# Mutating a minibinder against 5-hydroxyisourate hydrolase

The target is 5-hydroxyisourate hydrolase from Bacillaceae: MPALTTHILDLTHGQPAAGVAVEVFFFGSGAEKKKITQSVTNADGRVSEPLVSADEFKAGEYELLYHIGTYFGQKEMNSEGPPFLNRVSVRVSLSEAEAHYHIPLLISPWGYQVYRGS

The starting design is a 67-residue minibinder: SEEAVRAIVGFAKNNRERRVLVAFYLEEFEEGHMAREEMQLLIRLLYARANEETREVLREAMRRVNQ

Co-folded model of the target and the binder:
């Protein structure tokens, strides 16, 4: 039964992105999404428990919403205006065929890179 | 995929970022989240752009990947 995890690197500061708020939504039938989990990354840039545990997993579409603008604002980046990248949305289709899903994310104030891990 | 690895490499703009990047993905590889072939490609692409200090780090990373 799969679980969903994530790991964030703040490439600009060369460190794990600790303190990033992550919200997870599930898209059921109809058009509306349901928020199912909210977490904050720990000192290693990871979530201490899976965003979706194997026992709670359902196949379907999920959205991970990463609040990186707030994160970079807390790092005292000397921005004279609102952050260019405020929130990053990663929408994925997950099935029961995989043992787990892992989303590594690289962030900077000006860009990001997402890659599906195993 | 090779395309994803090239995008990851292109995200690092300088040698400090290349060293940070390889350390992060080496950890991901060792935890089983990245294929060996992709990690080898990542290291090779970073190496081509790297200074000698960074190349030393990348050579050690490659030794660990190839074990």
């Amino acid at each position: 039964m799969p679980a969903l995890t994530t790991h964030i690197l703040d490439l600009t500061h060369g460190q794990p992105a600790a303190g990033v708020a992550v919200e997870v939504f599930f898209f059921g039938s109809g058009a509306e999404k349901k928020k199912i989990t909210q977490s904050v990354t720990n000192a290693d840039g990871r979530v201490s428990e899976p965003l979706v545990s194997a026992d709670e997993f359902k196949a379907g579409e999920y959205e991970l919403l990463y609040h990186i603008g707030t994160y970079f604002g807390q790092k005292e980046m000397n921005s004279e205006g609102p952050p260019f990248l405020n929130r990053v949305s990663v929408r994925v289709s997950l099935s029961e065929a995989e043992a787990h899903y892992h989303i590594p994310l690289l962030i900077s104030p000006w860009g990001y890179q997402v890659y599906r891990g195993s | 995929s090779e395309e994803a690895v090239r995008a990851i490499v292109g995200f690092a703009k300088n040698n400090r970022e290349r060293r940070v990047l390889v350390a992060f993905y080496l950890e991901e590889f060792e935890e089983g989240h990245m294929a060996r072939e992709e990690m080898q490609l990542l290291i090779r692409l970073l190496y081509a752009r790297a200074n000698e200090e960074t190349r030393e780090v990348l050579r050690e990373a490659m030794r660990r990947v190839n074990q």

The site is built mostly from strands. The target offers nonpolar surface at Leu9, Leu11, Pro104, Leu106 and Tyr115, and polar groups at His7, Arg46 and His102. The binder meets it mainly with helices 1 and 2.

All structures and binding changes here are computed predictions, and none has been checked by experiment. Each mutant is made from the parent, the best binder so far, and compared with it.

1. Glu38Asp, in helix 3, is predicted to bind about as well as the parent and is not kept. The shorter acid still hydrogen-bonds to target Tyr115, suggesting that either length serves. Binder Met34 also comes to rest against that tyrosine.

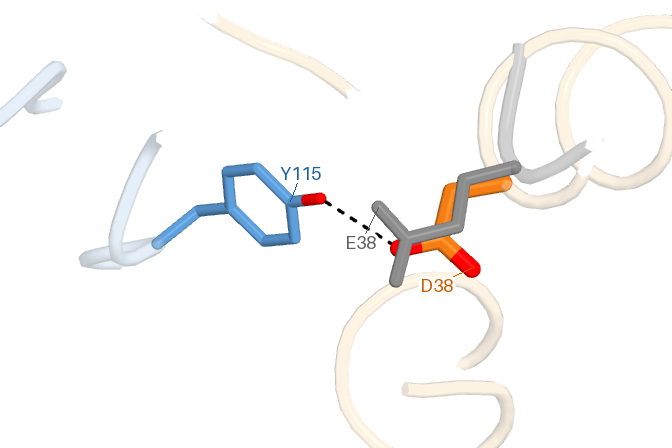
Glu38Asp beside target Tyr115, with the old side chain gray, the new one orange and the target blue. Here and below, any dashes link polar atoms that lie close in one sampled model; some don't hold up in repeat predictions, and the text doesn't count them.

2. Phe24Tyr with Glu31Asp, both in helix 2, is predicted to bind worse. Tyr24 retains the ring's contacts with target His7, Leu9, Pro104 and Leu106 and adds a hydrogen bond to the His7 backbone. Asp31 keeps the salt bridge to target Arg46, and binder Glu28 forms another. Burying a hydroxyl may cost more than these bonds repay, but either mutation could be responsible.

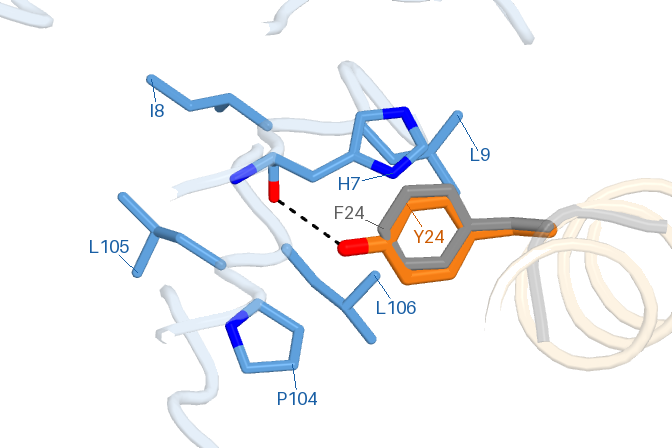
Phe24Tyr among target His7, Leu9, Pro104 and Leu106.

3. Ile8Asn leaves predicted binding about the same, so the parent stays. In helix 1, the isoleucine leans on target Tyr115, whereas asparagine only grazes it. Binder Tyr25 picks up contact with that ring, which may compensate.

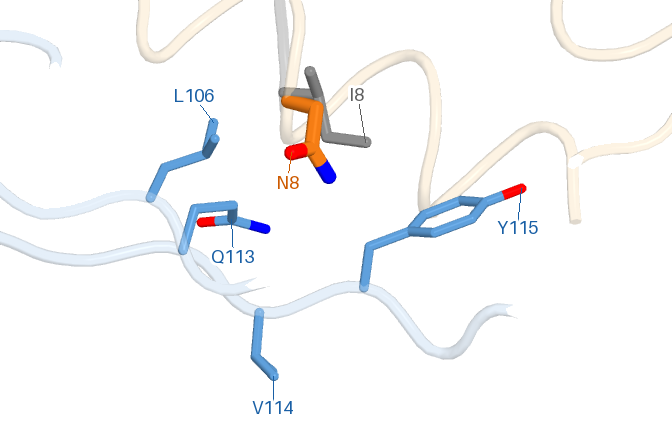
Ile8Asn near target Leu106, Gln113 and Tyr115.

4. Phe24His is predicted to bind far worse. The mutant has no reliable modelled placement, so its contacts are unknown. A smaller, more polar ring is probably a poor substitute against target Leu9, Pro104 and Leu106.

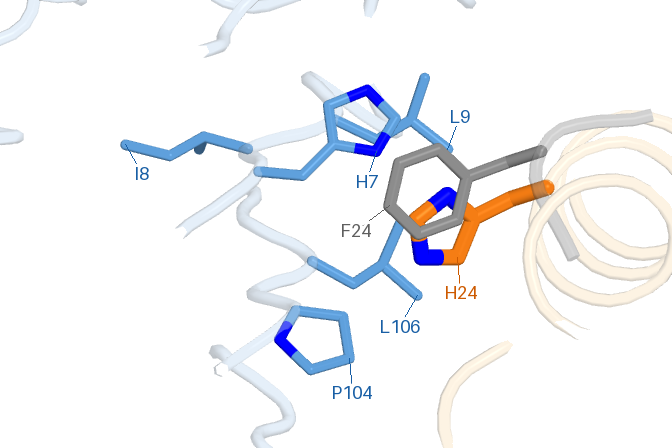
Phe24His with target His7, Leu9, Pro104 and Leu106.

5. With Ala12His, predicted binding is far worse. The alanine, in the loop after helix 1, only brushes target Leu11, and the mutant complex is too uncertain to read. There may be no room for a ring here, though the contacts do not establish that.

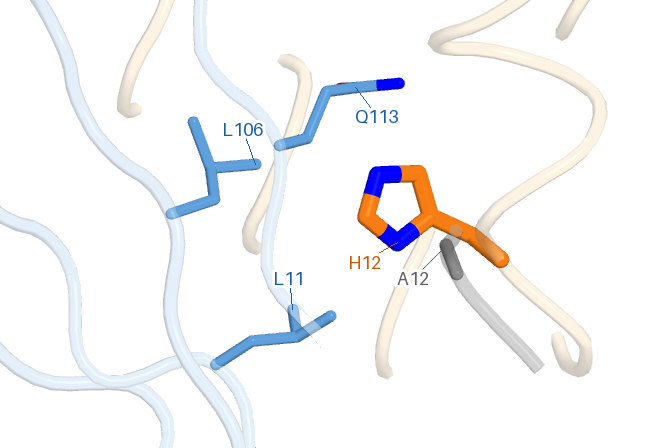
Ala12His near target Leu11, Leu106 and Gln113.

6. Phe11Tyr plus Phe24Trp gives a mutant predicted to bind far worse. In the parent, Phe11 of helix 1 lies against target Leu11, Leu106, Gly111, Tyr112 and Gln113. No dependable bound structure emerges for the mutant. The larger side chains may disrupt a close fit, but their effects cannot be separated.

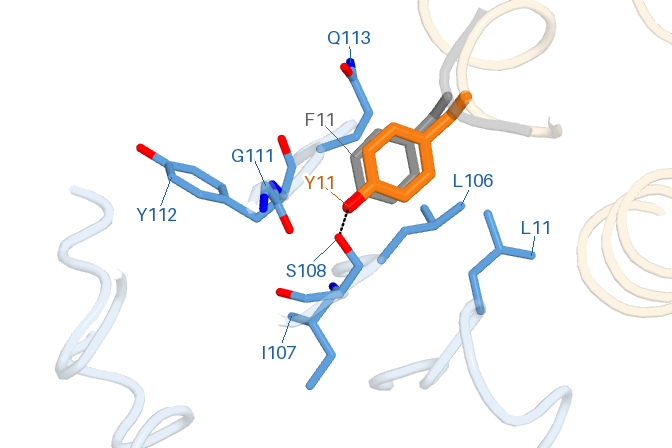
Phe11Tyr among target Leu11, Leu106, Gly111, Tyr112 and Gln113.

7. Glu28Asp, in helix 2, is predicted to bind worse. Like glutamate, aspartate hydrogen-bonds to target His7 and His102. It even adds a salt bridge to target Arg46, while binder Phe24 and Tyr25 gain packing. These contacts do not explain the loss, although the shorter side chain might reach its partners with poorer geometry.

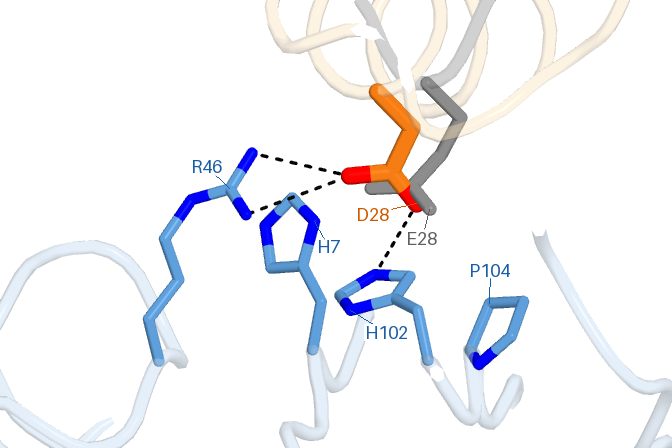
Glu28Asp with target His7, Arg46 and His102.

8. For Phe24Met, the prediction is far worse binding. The mutant cannot be placed on the target with confidence. Methionine is nonpolar but flexible, which suggests that the patch around target Leu9 and Leu106 needs the flat shape of a ring as well as its hydrophobicity.

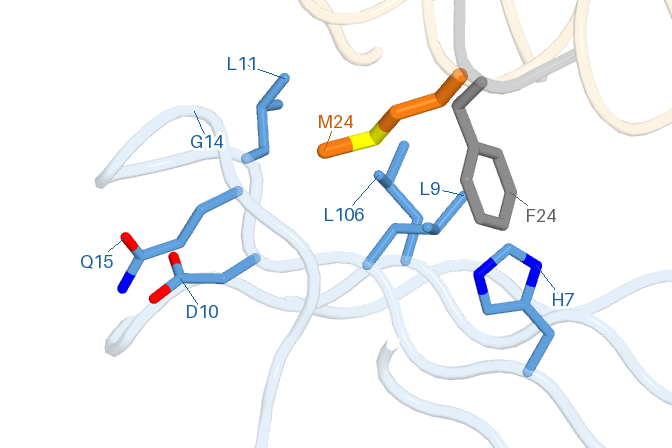
Phe24Met near target His7, Leu9, Leu11 and Leu106.

9. Tyr25Phe is predicted to bind better and becomes the parent. This helix 2 ring already touches target Leu106. Without its hydroxyl it also meets target Tyr115, as does binder Met34. Those added contacts have each appeared in a neutral mutant, so the benefit may owe more to removing a polar group from nonpolar surroundings.

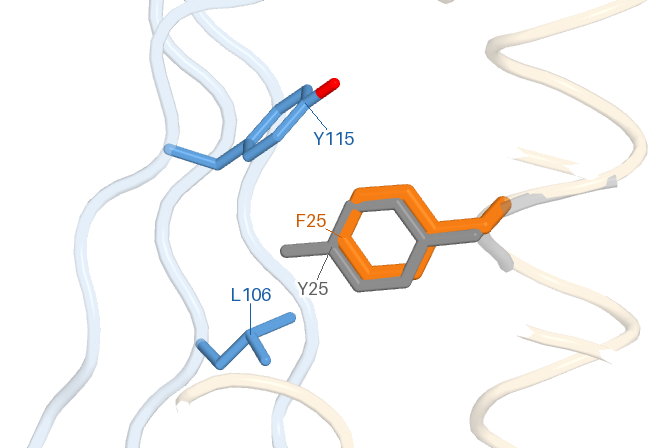
Tyr25Phe beside target Leu106 and Tyr115.

10. Glu31Lys is predicted to bind worse than the new parent. The salt bridge to target Arg46 gives way to a positive side chain lying against the positive arginine, so repulsion is the likely cause. Binder Met34 also loses contact with target Tyr115.

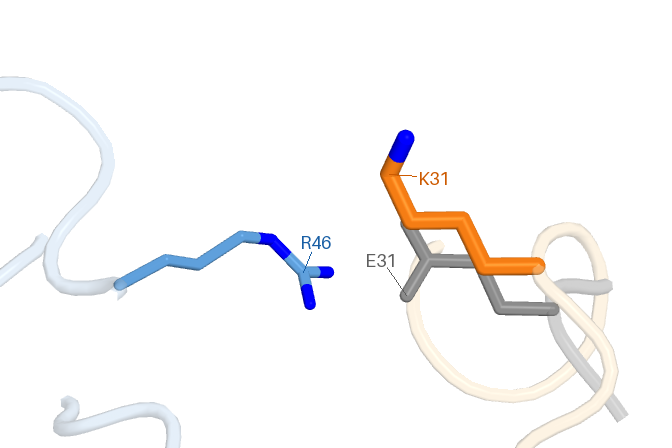
Glu31Lys beside target Arg46.

11. Together, Ile8Val and Val20Asn make little difference to predicted binding, and neither is kept. Binder Val8 holds on to target Tyr115 and adds Leu106 and Gln113. In helix 2, Asn20 trades valine's packing against target Leu9 and Leu11 for a hydrogen bond to the Leu11 backbone, while still touching target Gly14. Binder Leu21 gains target Leu11, and binder Phe11 loses target Ile107. The gains and losses may cancel.

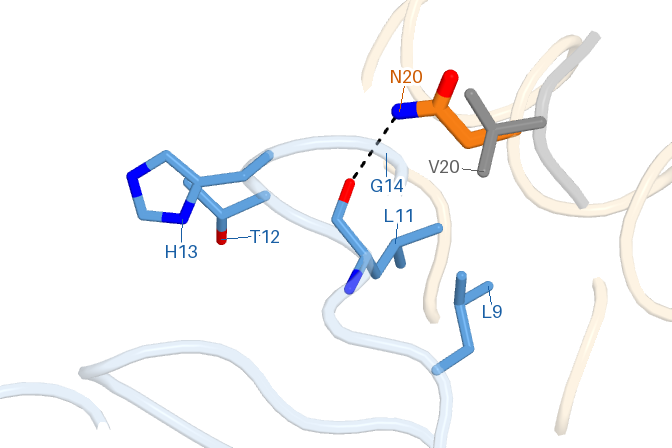
Val20Asn with target Leu9, Leu11 and Gly14.

12. The Phe24Ile mutant is predicted to bind far worse. It yields no trustworthy model of the complex. Isoleucine is hydrophobic, but its short, branched shape probably cannot cover target His7, Leu9, Pro104 and Leu106 as the phenyl ring does.

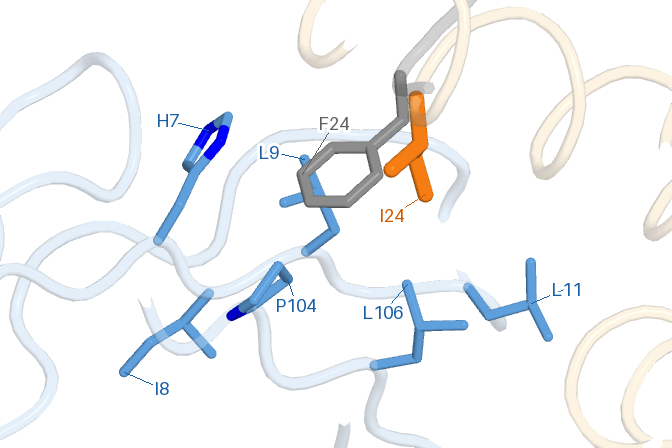
Phe24Ile among target His7, Leu9, Pro104 and Leu106.

13. Val20Leu makes predicted binding worse. Although larger, leucine loses valine's contact with target Leu9, keeping Leu11 and Gly14. Binder Phe11 also parts from target Ile107. The extra nonpolar bulk may fit awkwardly between helix 2 and the target.

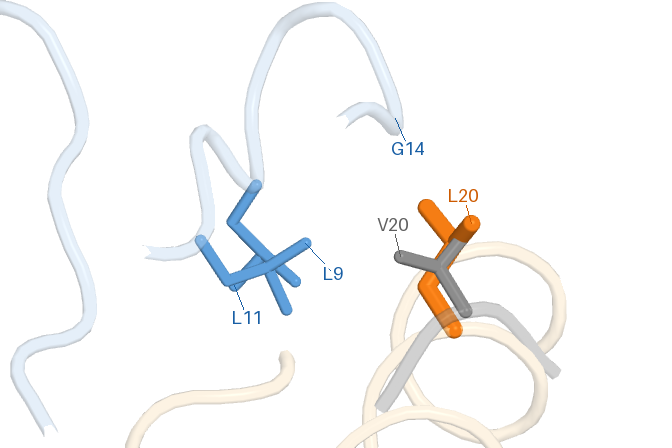
Val20Leu with target Leu9, Leu11 and Gly14.

14. Leu21Asn combined with His33Asp is predicted to bind far worse. In helix 2, Asn21 all but loses leucine's contact with target Leu106. In the following loop, Asp33 preserves the packing against target His102 and the backbone hydrogen bond with target Ser118. It gains a salt bridge to target Arg46, but binder Glu31 loses its own, and binder Phe11 and Met34 lose some packing. Either the lost nonpolar contact or competition for the arginine could contribute.

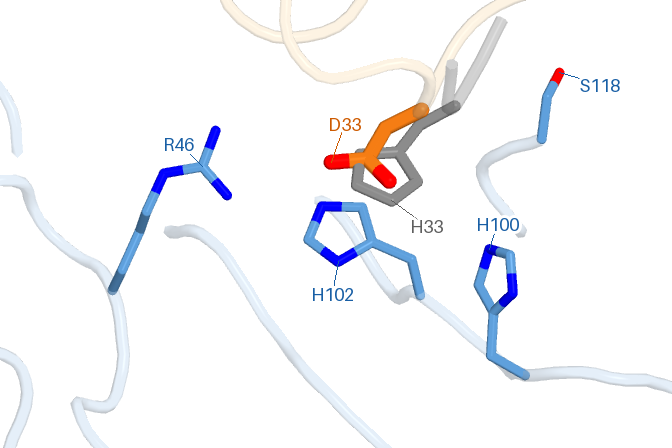
His33Asp near target Arg46, His100, His102 and Ser118.

15. With Ala7Gly and Asn51Asp, the mutant is predicted to bind about the same, and the parent stays. Binder position 7, in helix 1, just skims target Gln113 before and after. Loop position 51 makes no lasting target contact in either form, so there seems to be little at stake.

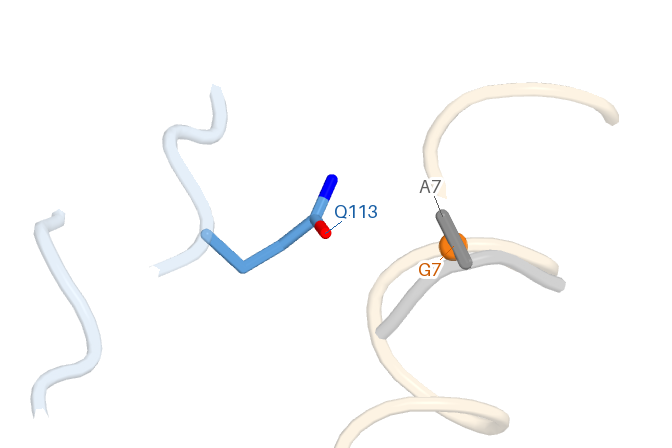
Ala7Gly near target Gln113.

16. Ala35Lys and Leu45Ala together leave predicted binding essentially unchanged and are not carried forward. Neither original residue steadily engages the target. Lys35 reaches from its loop to target Ser118 with no evident net benefit, while Ala45 in helix 3 stays out of contact.

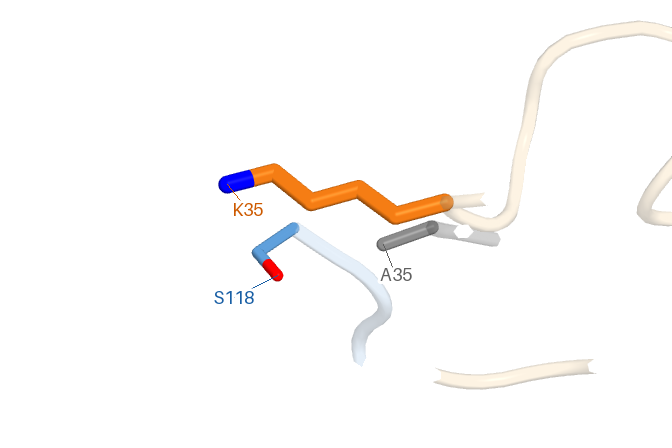
Ala35Lys beside target Ser118.

17. Val20Ser with Ala35Pro is predicted to bind better and becomes the parent. Ser20 only grazes target Leu9, Leu11 and Gly14, where valine sits firmly, and Pro35 makes a faint new contact with target Tyr115. Elsewhere, binder Ile8 gains target Leu106, and binder Phe24 gains target Ile8. A smaller residue 20 might let the helices settle, and proline might stiffen the loop, but neither mutation is tested alone.

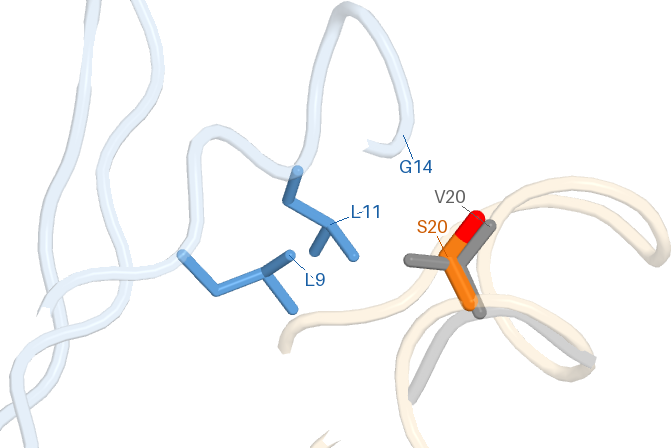
Val20Ser with target Leu9, Leu11 and Gly14.

The best design overall carries Val20Ser, Tyr25Phe and Ala35Pro, and is predicted to bind far better than the start. Its sequence is: SEEAVRAIVGFAKNNRERRSLVAFFLEEFEEGHMPREEMQLLIRLLYARANEETREVLREAMRRVNQ

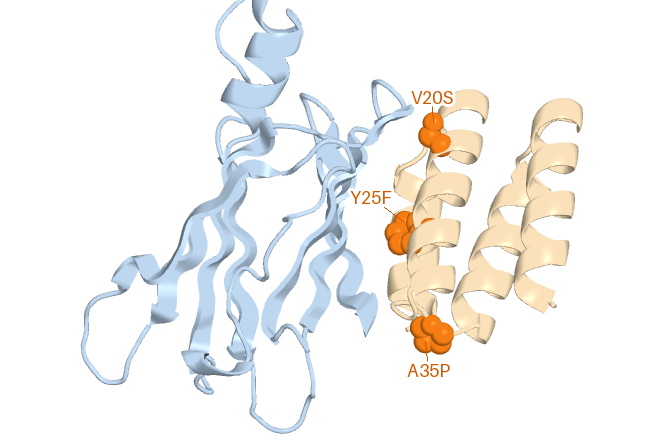
The final complex, with the target pale blue, the binder pale orange and the side chains that differ from the start as orange spheres.

The predictions favor a binder with a well-fitted nonpolar core. Binder Phe11, Leu21, Phe24 and Phe25 all meet target Leu106, while binder Ala4, Ile8, Phe25 and Met34 gather around target Tyr115. The clearest preference is phenylalanine at position 24, where histidine, methionine and isoleucine each bring a large predicted loss. Phenylalanine is also preferred to tyrosine at position 25.

Around that core, the favored design uses acids. Binder Glu27 and Glu31 pair with target Arg46, and binder Glu28 hydrogen-bonds to target His7 and His102. Either acid at position 38 can reach target Tyr115. Further hydrogen bonds link binder Arg16 to the backbone of target Thr12, and the backbone of binder Gly32 and His33 to target Ser118. Serine at 20 and proline at 35 are favored as a pair.

The predictions argue against replacing binder Phe24, shortening Glu28, or placing lysine at 31, histidine at 12 or leucine at 20. They also disfavor Leu21Asn with His33Asp, one of several mutants that gain a salt bridge yet are predicted to bind worse.